Minibinder design against a DUF1987 domain-containing protein

The target is a DUF1987 domain-containing protein from Bacteroidota.

Target sequence: MENYSLEASPKTPEIKFDLKQGSLQIKGWSVPENALEFYIPLMDALDKYADIAKPTTKVNIELEYFNTSTSKSIMGVLKKLERIHNGGSEVTVNWHYDKDDEDMLQAMEDYKQVVNIPIQGIVIPDKN

Starting binder sequence: QKKKHKYKIILELEVEDEDVKKKISERVEKLQDDLYDILDEFDIDSLLNKKGIERIAKFFKRMAQNLGKELEEEDEEDEGEEMKINLSLNIEKV

Here is the predicted structure of the unmutated complex.
């Protein structure tokens, strides 16, 4: 079983999915022209992981910004994680946001209302 | 190929400038398609709860508001002066 990883680009985040450890990191900016096409390989990796899910699954969402088209793909990721959680893996999602980023915090709260997995907000310390 | 749905998503675009309206209409239609795709991922049992339906509708309204902000920012950058874009959403049972 292969891990899935992708380096960040100017319009797309870094993705690191370690299927052996049950950890997923999505970090950076997500403003792809075709969000569906960009996120499909991650969706496929999540489907494969669901068959062999580890007892715990740790997810770190470190998106500095994402456009509306990405919102559908993030929902899809969270719904697959919800399925994995319901299948017996303890899924936790750490949603990182800057203290001043009210839009990113609100996005987390919106997703918490529509999925049944623990999503925890992690405030990113001030940068210097 | 469109799937028949128990709910109709109505997304109304109000923009005074018809040239701007034409420029952004494809983005608005894309959003509507995306909202139907998201709705399809919820089974009917999850929608029987009135609170569940209201939560989904609130999420969809936020997505529409965010698209409106994105389009206003893009339009200002391209055309100089700010343009008000009003994008509203309603969900009706069919």
């Amino acid at each position: 079983m292969e891990n899935y990883s992708l380096e960040a680009s100017p319009k797309t985040p870094e993705i690191k999915f370690d299927l052996k450890q049950g950890s997923l990191q999505i970090k950076g900016w997500s403003v792809p022209e075709n969000a569906l096409e960009f996120y499909i390989p991650l969706m496929d990796a999540l489907d494969k992981y669901a068959d062999i899910a580890k007892p715990t699954t740790k997810v770190n969402i470190e998106l500095e910004y994402f456009n509306t088209s990405t919102s559908k793909s993030i929902m899809g990721v969270l719904k697959k994680l919800e399925r994995i959680h319901n299948g017996g893996s303890e899924v936790t999602v750490n949603w990182h946001y800057d203290k001043d980023d009210e839009d990113m915090l609100q996005a987390m709260e919106d997703y918490k209302q529509v999925v049944n997995i623990p999503i925890q907000g992690i405030v990113i310390p001030d940068k210097n | 190929q469109k799937k028949k749905h128990k709910y109709k998503i109505i997304l109304e675009l109000e923009v005074e400038d018809e040239d701007v309206k034409k420029k952004i209409s494809e983005r608005v239609e894309k959003l509507q398609d995306d909202l139907y795709d998201i709705l399809d991922e919820f089974d009917i049992d999850s929608l029987l709860n009135k609170k569940g339906i209201e939560r989904i509708a609130k999420f969809f309204k936020r997505m529409a508001q965010n698209l409106g902000k994105e389009l206003e920012e893009e339009d200002e950058e391209d055309e100089g002066e700010e343009m008000k874009i009003n994008l509203s959403l309603n969900i009706e049972k069919v």

All structures and effects on binding described here are computed estimates that have not been tested experimentally.

After E70K, the binder likely binds far more loosely than the starting design, which remains the current lead. Binder E70, in helix 3, rests against target N67 and hydrogen bonds to target T68, including its backbone. The variant has no reliable pose. Lysine reverses the charge and cannot accept hydrogen bonds through its side chain, which probably removes an anchor.

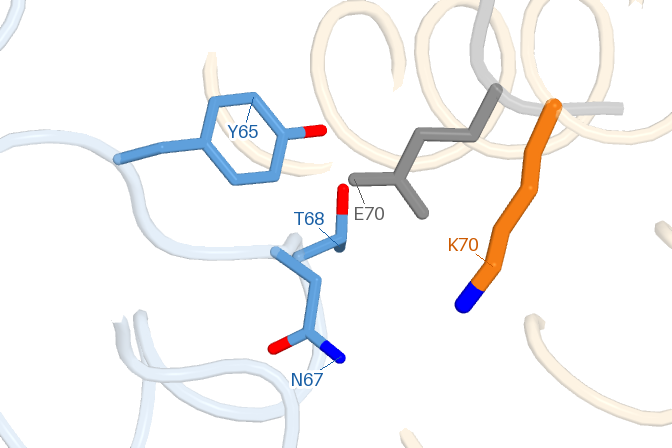
E70K superimposed on the earlier pose, with the old side chain in gray, the new one in orange and target Y65, N67 and T68 in blue. Each close-up shows one of several predicted models, with close polar atoms joined by dashes; the text follows the consensus of the predictions, so the two can differ.

Predicted binding by the I56V/R62W variant trails that of the current lead, and its placement is uncertain. In helix 3, binder I56 only grazes target V114, while binder R62 lies against target Q106 and forms a salt bridge with target D110. Tryptophan cannot supply that charge pair, a plausible cost, though the smaller valine may also contribute.

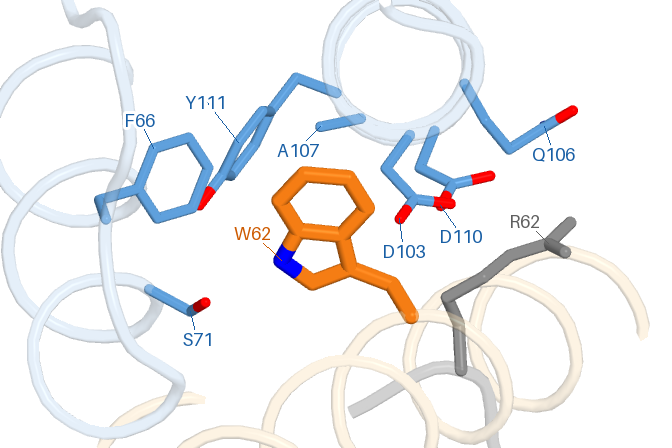
R62W overlaid on the earlier pose, near target Q106, D110 and Y111.

For the F42V/L67I/E70D variant, predicted affinity falls sharply, with no dependable pose. In the current lead, loop residue F42 covers target M75, K79 and V114, and L67 and E70 in helix 3 both hydrogen bond to target T68. Valine offers less nonpolar surface, isoleucine branches close to the helix backbone, and aspartate has a shorter reach. Any of these could be responsible.

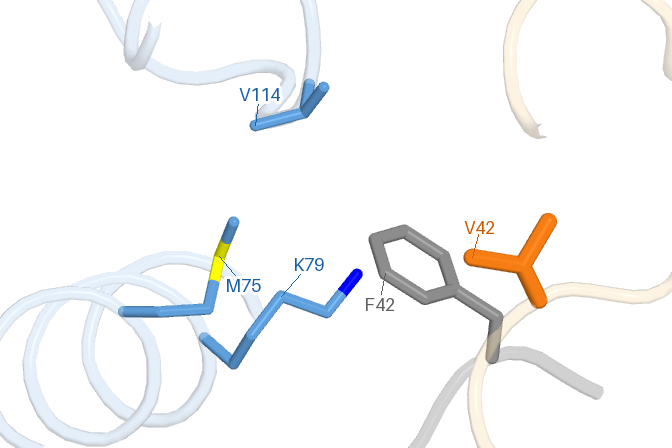
F42V overlaid on the earlier pose, with target M75, K79 and V114.

In silico, the G52L/I91V variant's affinity declines steeply relative to the current lead, and its position on the target is unresolved. Neither G52 in binder helix 3 nor I91 in binder strand 2 makes lasting contact with the target, so lost contacts do not explain the result. An effect on the binder's own fold is possible.

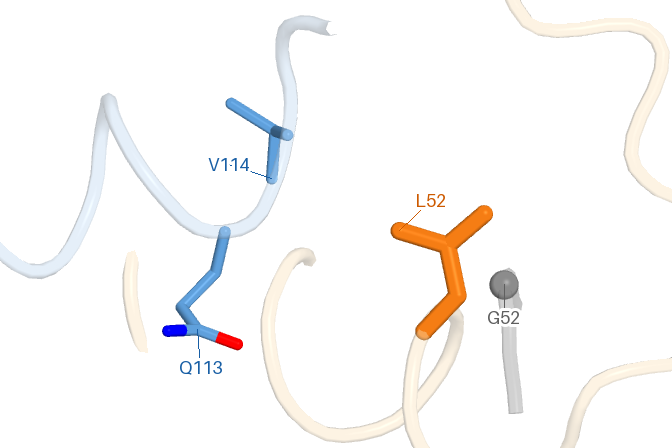
G52L with target Q113 and V114.

The R55S/F59A/R62K change is predicted to hurt binding badly and leaves no convincing pose. All three sites lie in binder helix 3. R55 brushes target Q113 and V114, F59 sits against target M75, D110 and Y111, and R62 pairs with target D110. Alanine removes a large hydrophobic ring, and lysine keeps the charge but lacks arginine's broad hydrogen-bonding head. Their effects cannot be separated from each other or from R55S.

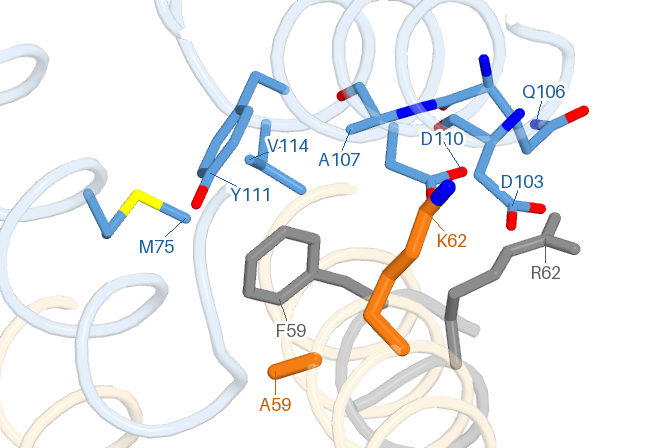
R62K and F59A overlaid on the earlier pose, near target M75, Q106, D110, Y111 and V114.

After R62N, the binder likely binds much more weakly, and modeling cannot place it with confidence. This mutation tests binder position 62 alone. Asparagine is polar but short and neutral, which suggests that the site needs arginine's reach along target Q106, its charge opposite target D110, or both.

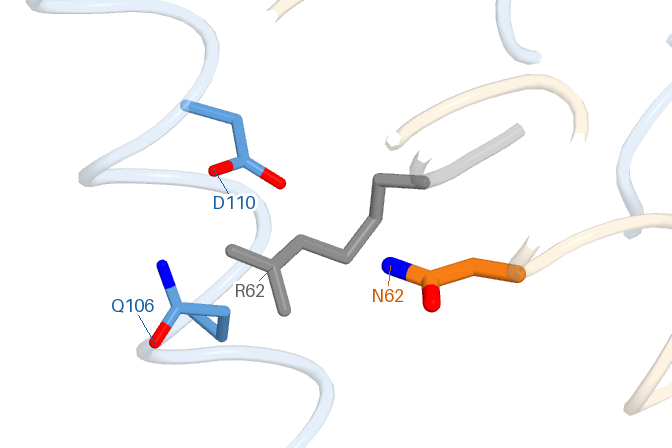
R62N overlaid on the earlier pose, with target Q106 and D110.

Predicted binding by the I38M/E82V variant far surpasses that of the current lead, and both mutations are carried forward. In binder helix 1, I38 contacts target K72, whereas M38 reaches target M75 as well. Binder F59 also gains contact with target V114. Binder position 82, in a loop, has no stable target contact before or after. Broader hydrophobic burial may help, but neither mutation can take the credit alone.

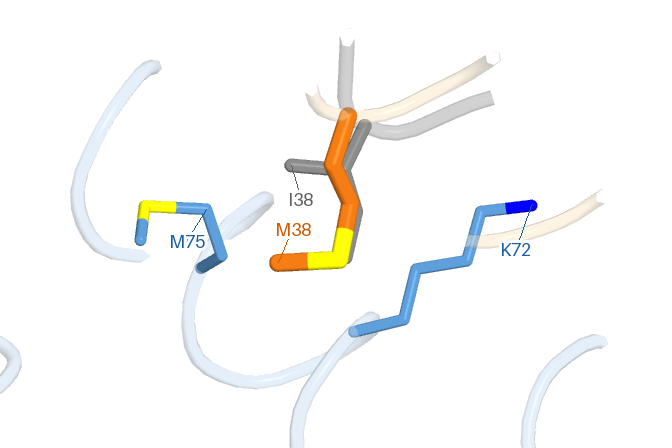
I38M with target K72 and M75.

For the E41M variant, predicted affinity rises, making it the current lead. E41, in binder helix 1, has only marginal contact with target K79. Methionine settles against target M75, G76 and K79. Its flexible nonpolar chain probably suits the space left by the glycine, between a methionine and the hydrocarbon stem of a lysine, better than a carboxylate does.

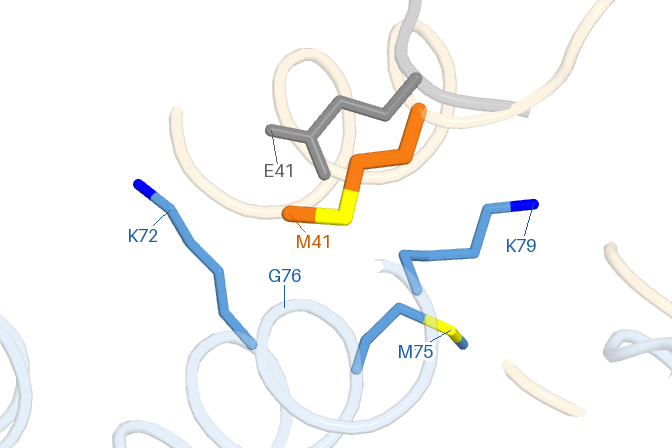
E41M with target K72, M75, G76 and K79.

In silico, the Y7L/K50P variant's affinity declines, and the current lead stays. Position 7 in binder strand 1 and position 50 in helix 3 lack persistent target contacts in either design. Elsewhere, binder F42 picks up target K79, while binder M63 and L67 stop resting against target T68. Proline may disturb helix 3 and shift those residues, though Y7L could also alter the fold.

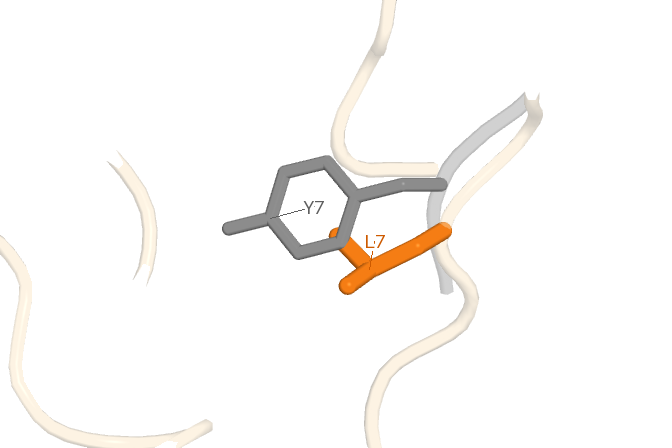
Y7L, with no target residue near enough to be drawn.

The R62Y change is predicted to hurt binding severely, and no trustworthy pose emerges. Tyrosine is large and can donate a hydrogen bond, but it cannot replace the salt bridge from binder R62 to target D110. Together with R62N, this suggests that neither bulk nor neutral polarity is enough here.

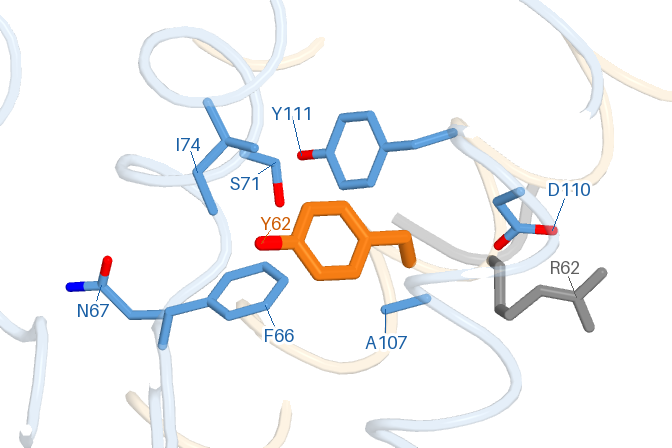
R62Y overlaid on the earlier pose, near target S71, A107, D110 and Y111.

After D37Y and F42A, the binder likely binds far more loosely, without a well-defined pose. In the current lead, D37 in helix 1 forms a salt bridge with target K72, and F42 lies against target M75 and V114. The variant gives up both a charge pair and a hydrophobic ring, and either loss could matter.

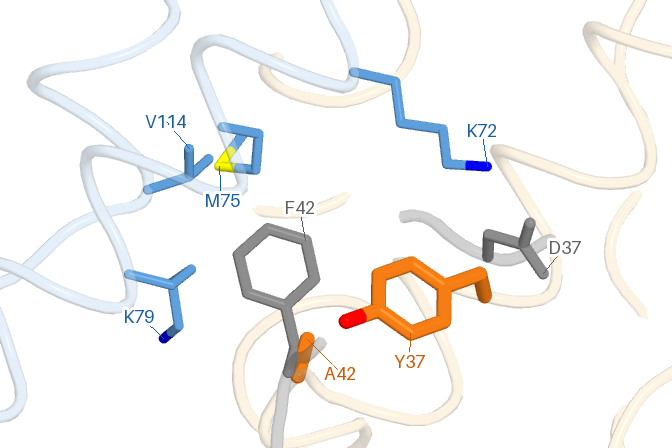
D37Y and F42A overlaid on the earlier pose, with target K72, M75, K79 and V114.

Predicted binding by the D43S/S46E/G52L variant exceeds that of the current lead, and all three mutations are kept. None of the original residues holds a stable target contact, nor does the new loop residue S43. E46, in binder helix 2, forms a salt bridge with target K79, although it also approaches the like charge of target E82. Binder L52 and I56 now lie against target V114, and binder F42 adds target K79.

The new charge pair and the fuller cover of target V114 are both plausible contributors. G52L is evidently tolerated here, so the earlier G52L/I91V result may reflect I91V or the different surrounding sequence.

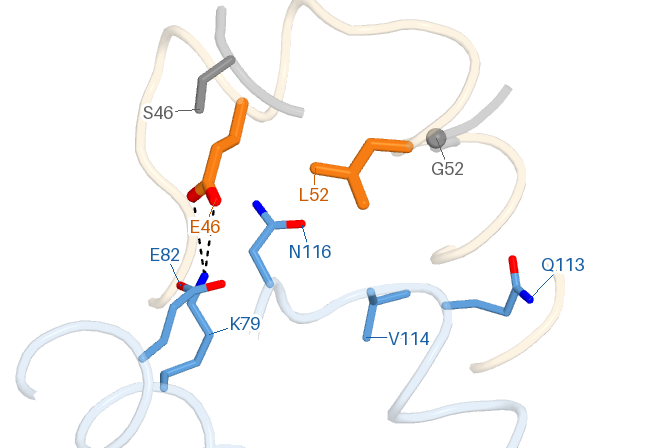
S46E and G52L with target K79, E82, Q113, V114 and N116.

For the F42I/R55K/R62E variant, predicted affinity drops steeply, and the binding pose is in doubt. Isoleucine replaces the binder ring that spans target M75, K79 and V114, and lysine replaces the arginine lying along target Q113. Glutamate at binder position 62 would face target D110 with a like charge. That repulsion is a reasonable suspect, but it is not tested alone.

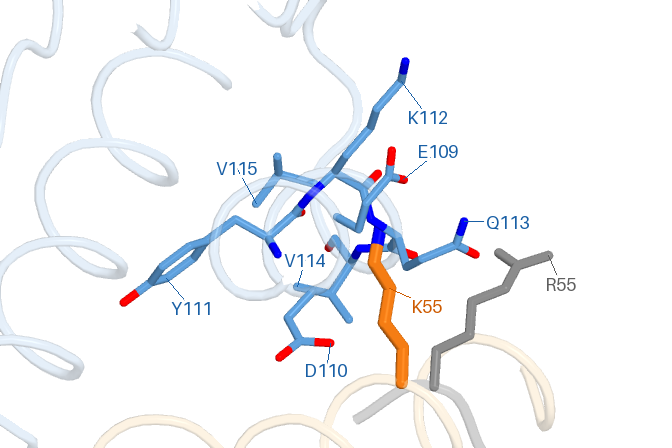
R55K overlaid on the earlier pose, near target D110, Q113 and V114.

In silico, the F59K/E70L variant's affinity falls far below that of the current lead, with no credible pose. Binder F59 contacts target M75, D110, Y111 and V114, so lysine would bring a charge into a largely nonpolar patch. Leucine cannot make the side-chain hydrogen bonds that binder E70 forms with target T68. Both mutations may be costly.

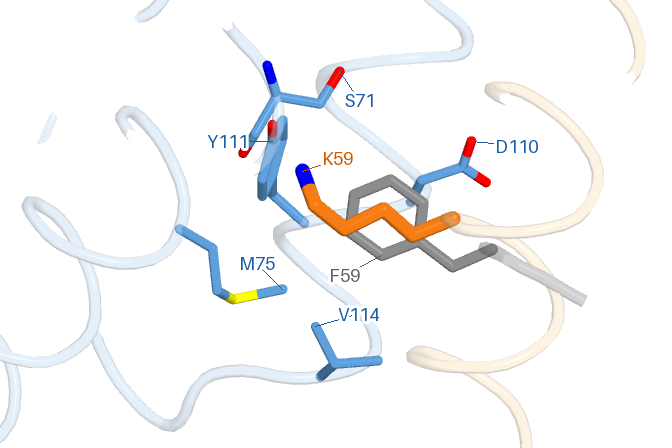
F59K overlaid on the earlier pose, with target S71, M75, D110, Y111 and V114.

The D37Y change on its own is predicted to hurt binding. Binder Y37 still leans on target K72, but the salt bridge is gone, suggesting that contact alone does not replace the charge pair. The decline is milder than for D37Y/F42A, which hints at an added cost from F42A, although the two variants come from different leads.

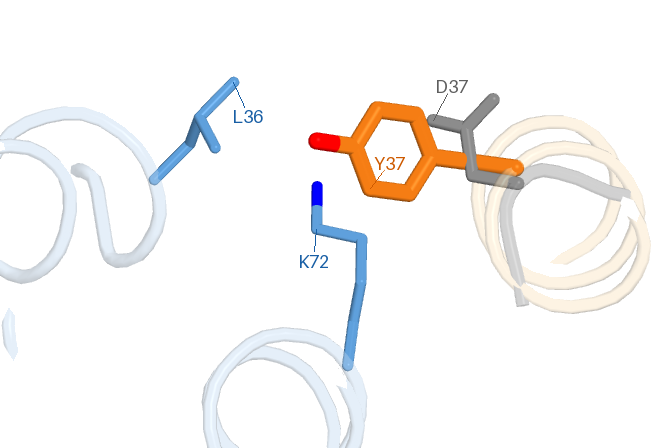
D37Y with target L36 and K72.

After K2N and M38I, the binder likely binds about as before, and the current lead is retained. Binder position 2, in a loop, has no lasting target contact with either residue. Binder I38 now touches both target K72 and M75, just as M38 does. Methionine therefore seems dispensable in this sequence, a further reason not to assign the I38M/E82V gain to it alone.

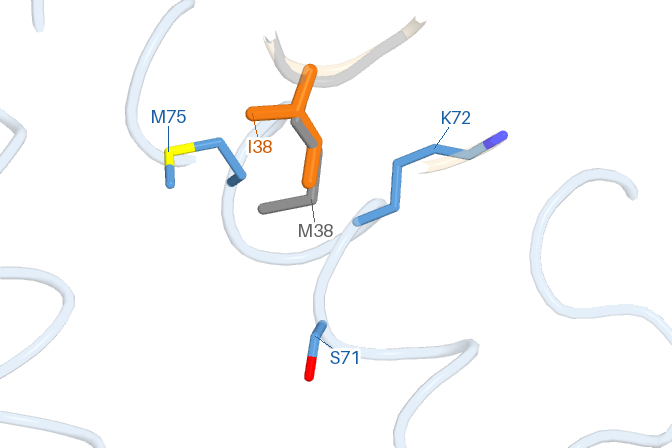
M38I with target S71, K72 and M75.

Predicted binding by the R55Y/E70T variant trails that of the current lead. Binder Y55 keeps the contact with target Q113. Binder T70, however, loses glutamate's contact with target N67 and its hydrogen bonds to target T68, and binder M63 also parts from T68. Threonine is probably too short for this site, though a cost from R55Y is not excluded.

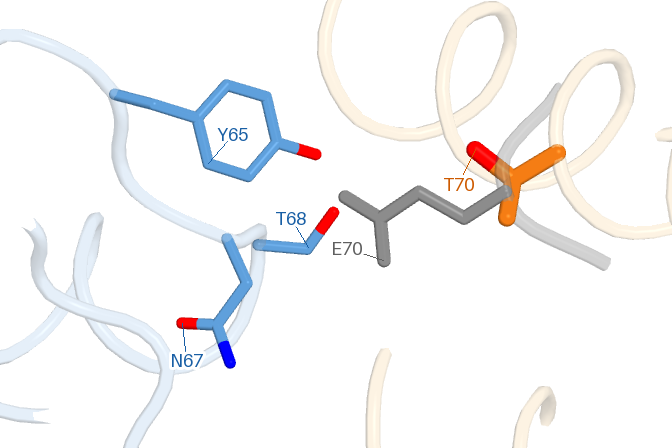
E70T with target Y65, N67 and T68.

The best design overall carries I38M, E41M, D43S, S46E, G52L and E82V. It is predicted to bind far better than the starting design, with a confidently modeled interface.

Final binder sequence: QKKKHKYKIILELEVEDEDVKKKISERVEKLQDDLYDMLDMFSIDELLNKKLIERIAKFFKRMAQNLGKELEEEDEEDEGEVMKINLSLNIEKV

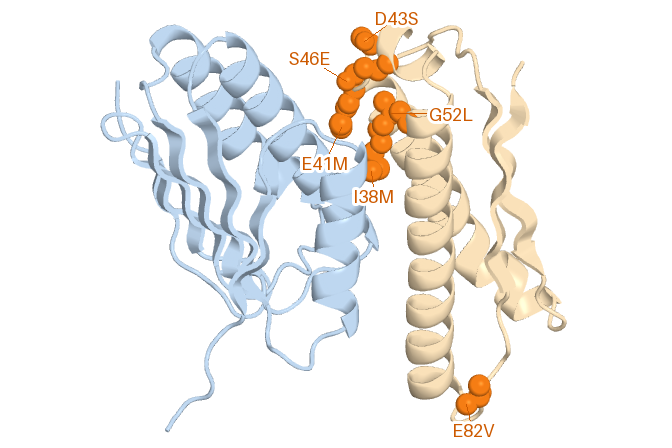
The final complex, with the target in pale blue, the binder in pale orange and side chains that differ from the start as orange spheres.

The predictions favor a binder that covers the target's nonpolar surface around M75, G76, Y111 and V114. Binder F42 and F59 supply aromatic rings, and M41 supplies a flexible hydrophobic chain whose predicted benefit is seen in isolation. Binder L52 and I56 add cover over target V114, and either methionine or isoleucine serves at binder position 38.

Around that patch, the predictions favor matched polar partners: binder D34 and D37 for target K72, arginine at binder position 62 for target D110, and glutamate at binder position 70 for target T68, with binder M63 and L67 alongside. Binder E46 pairs with target K79, though its separate contribution is unknown.

The clearest changes to avoid are neutral replacements for binder R62, tyrosine at D37 and charge reversal at E70, each predicted to weaken binding on its own. Shrinking binder F42 or F59, putting a charge at 59 and placing proline in helix 3 also look unfavorable, although that evidence comes only from combined mutations.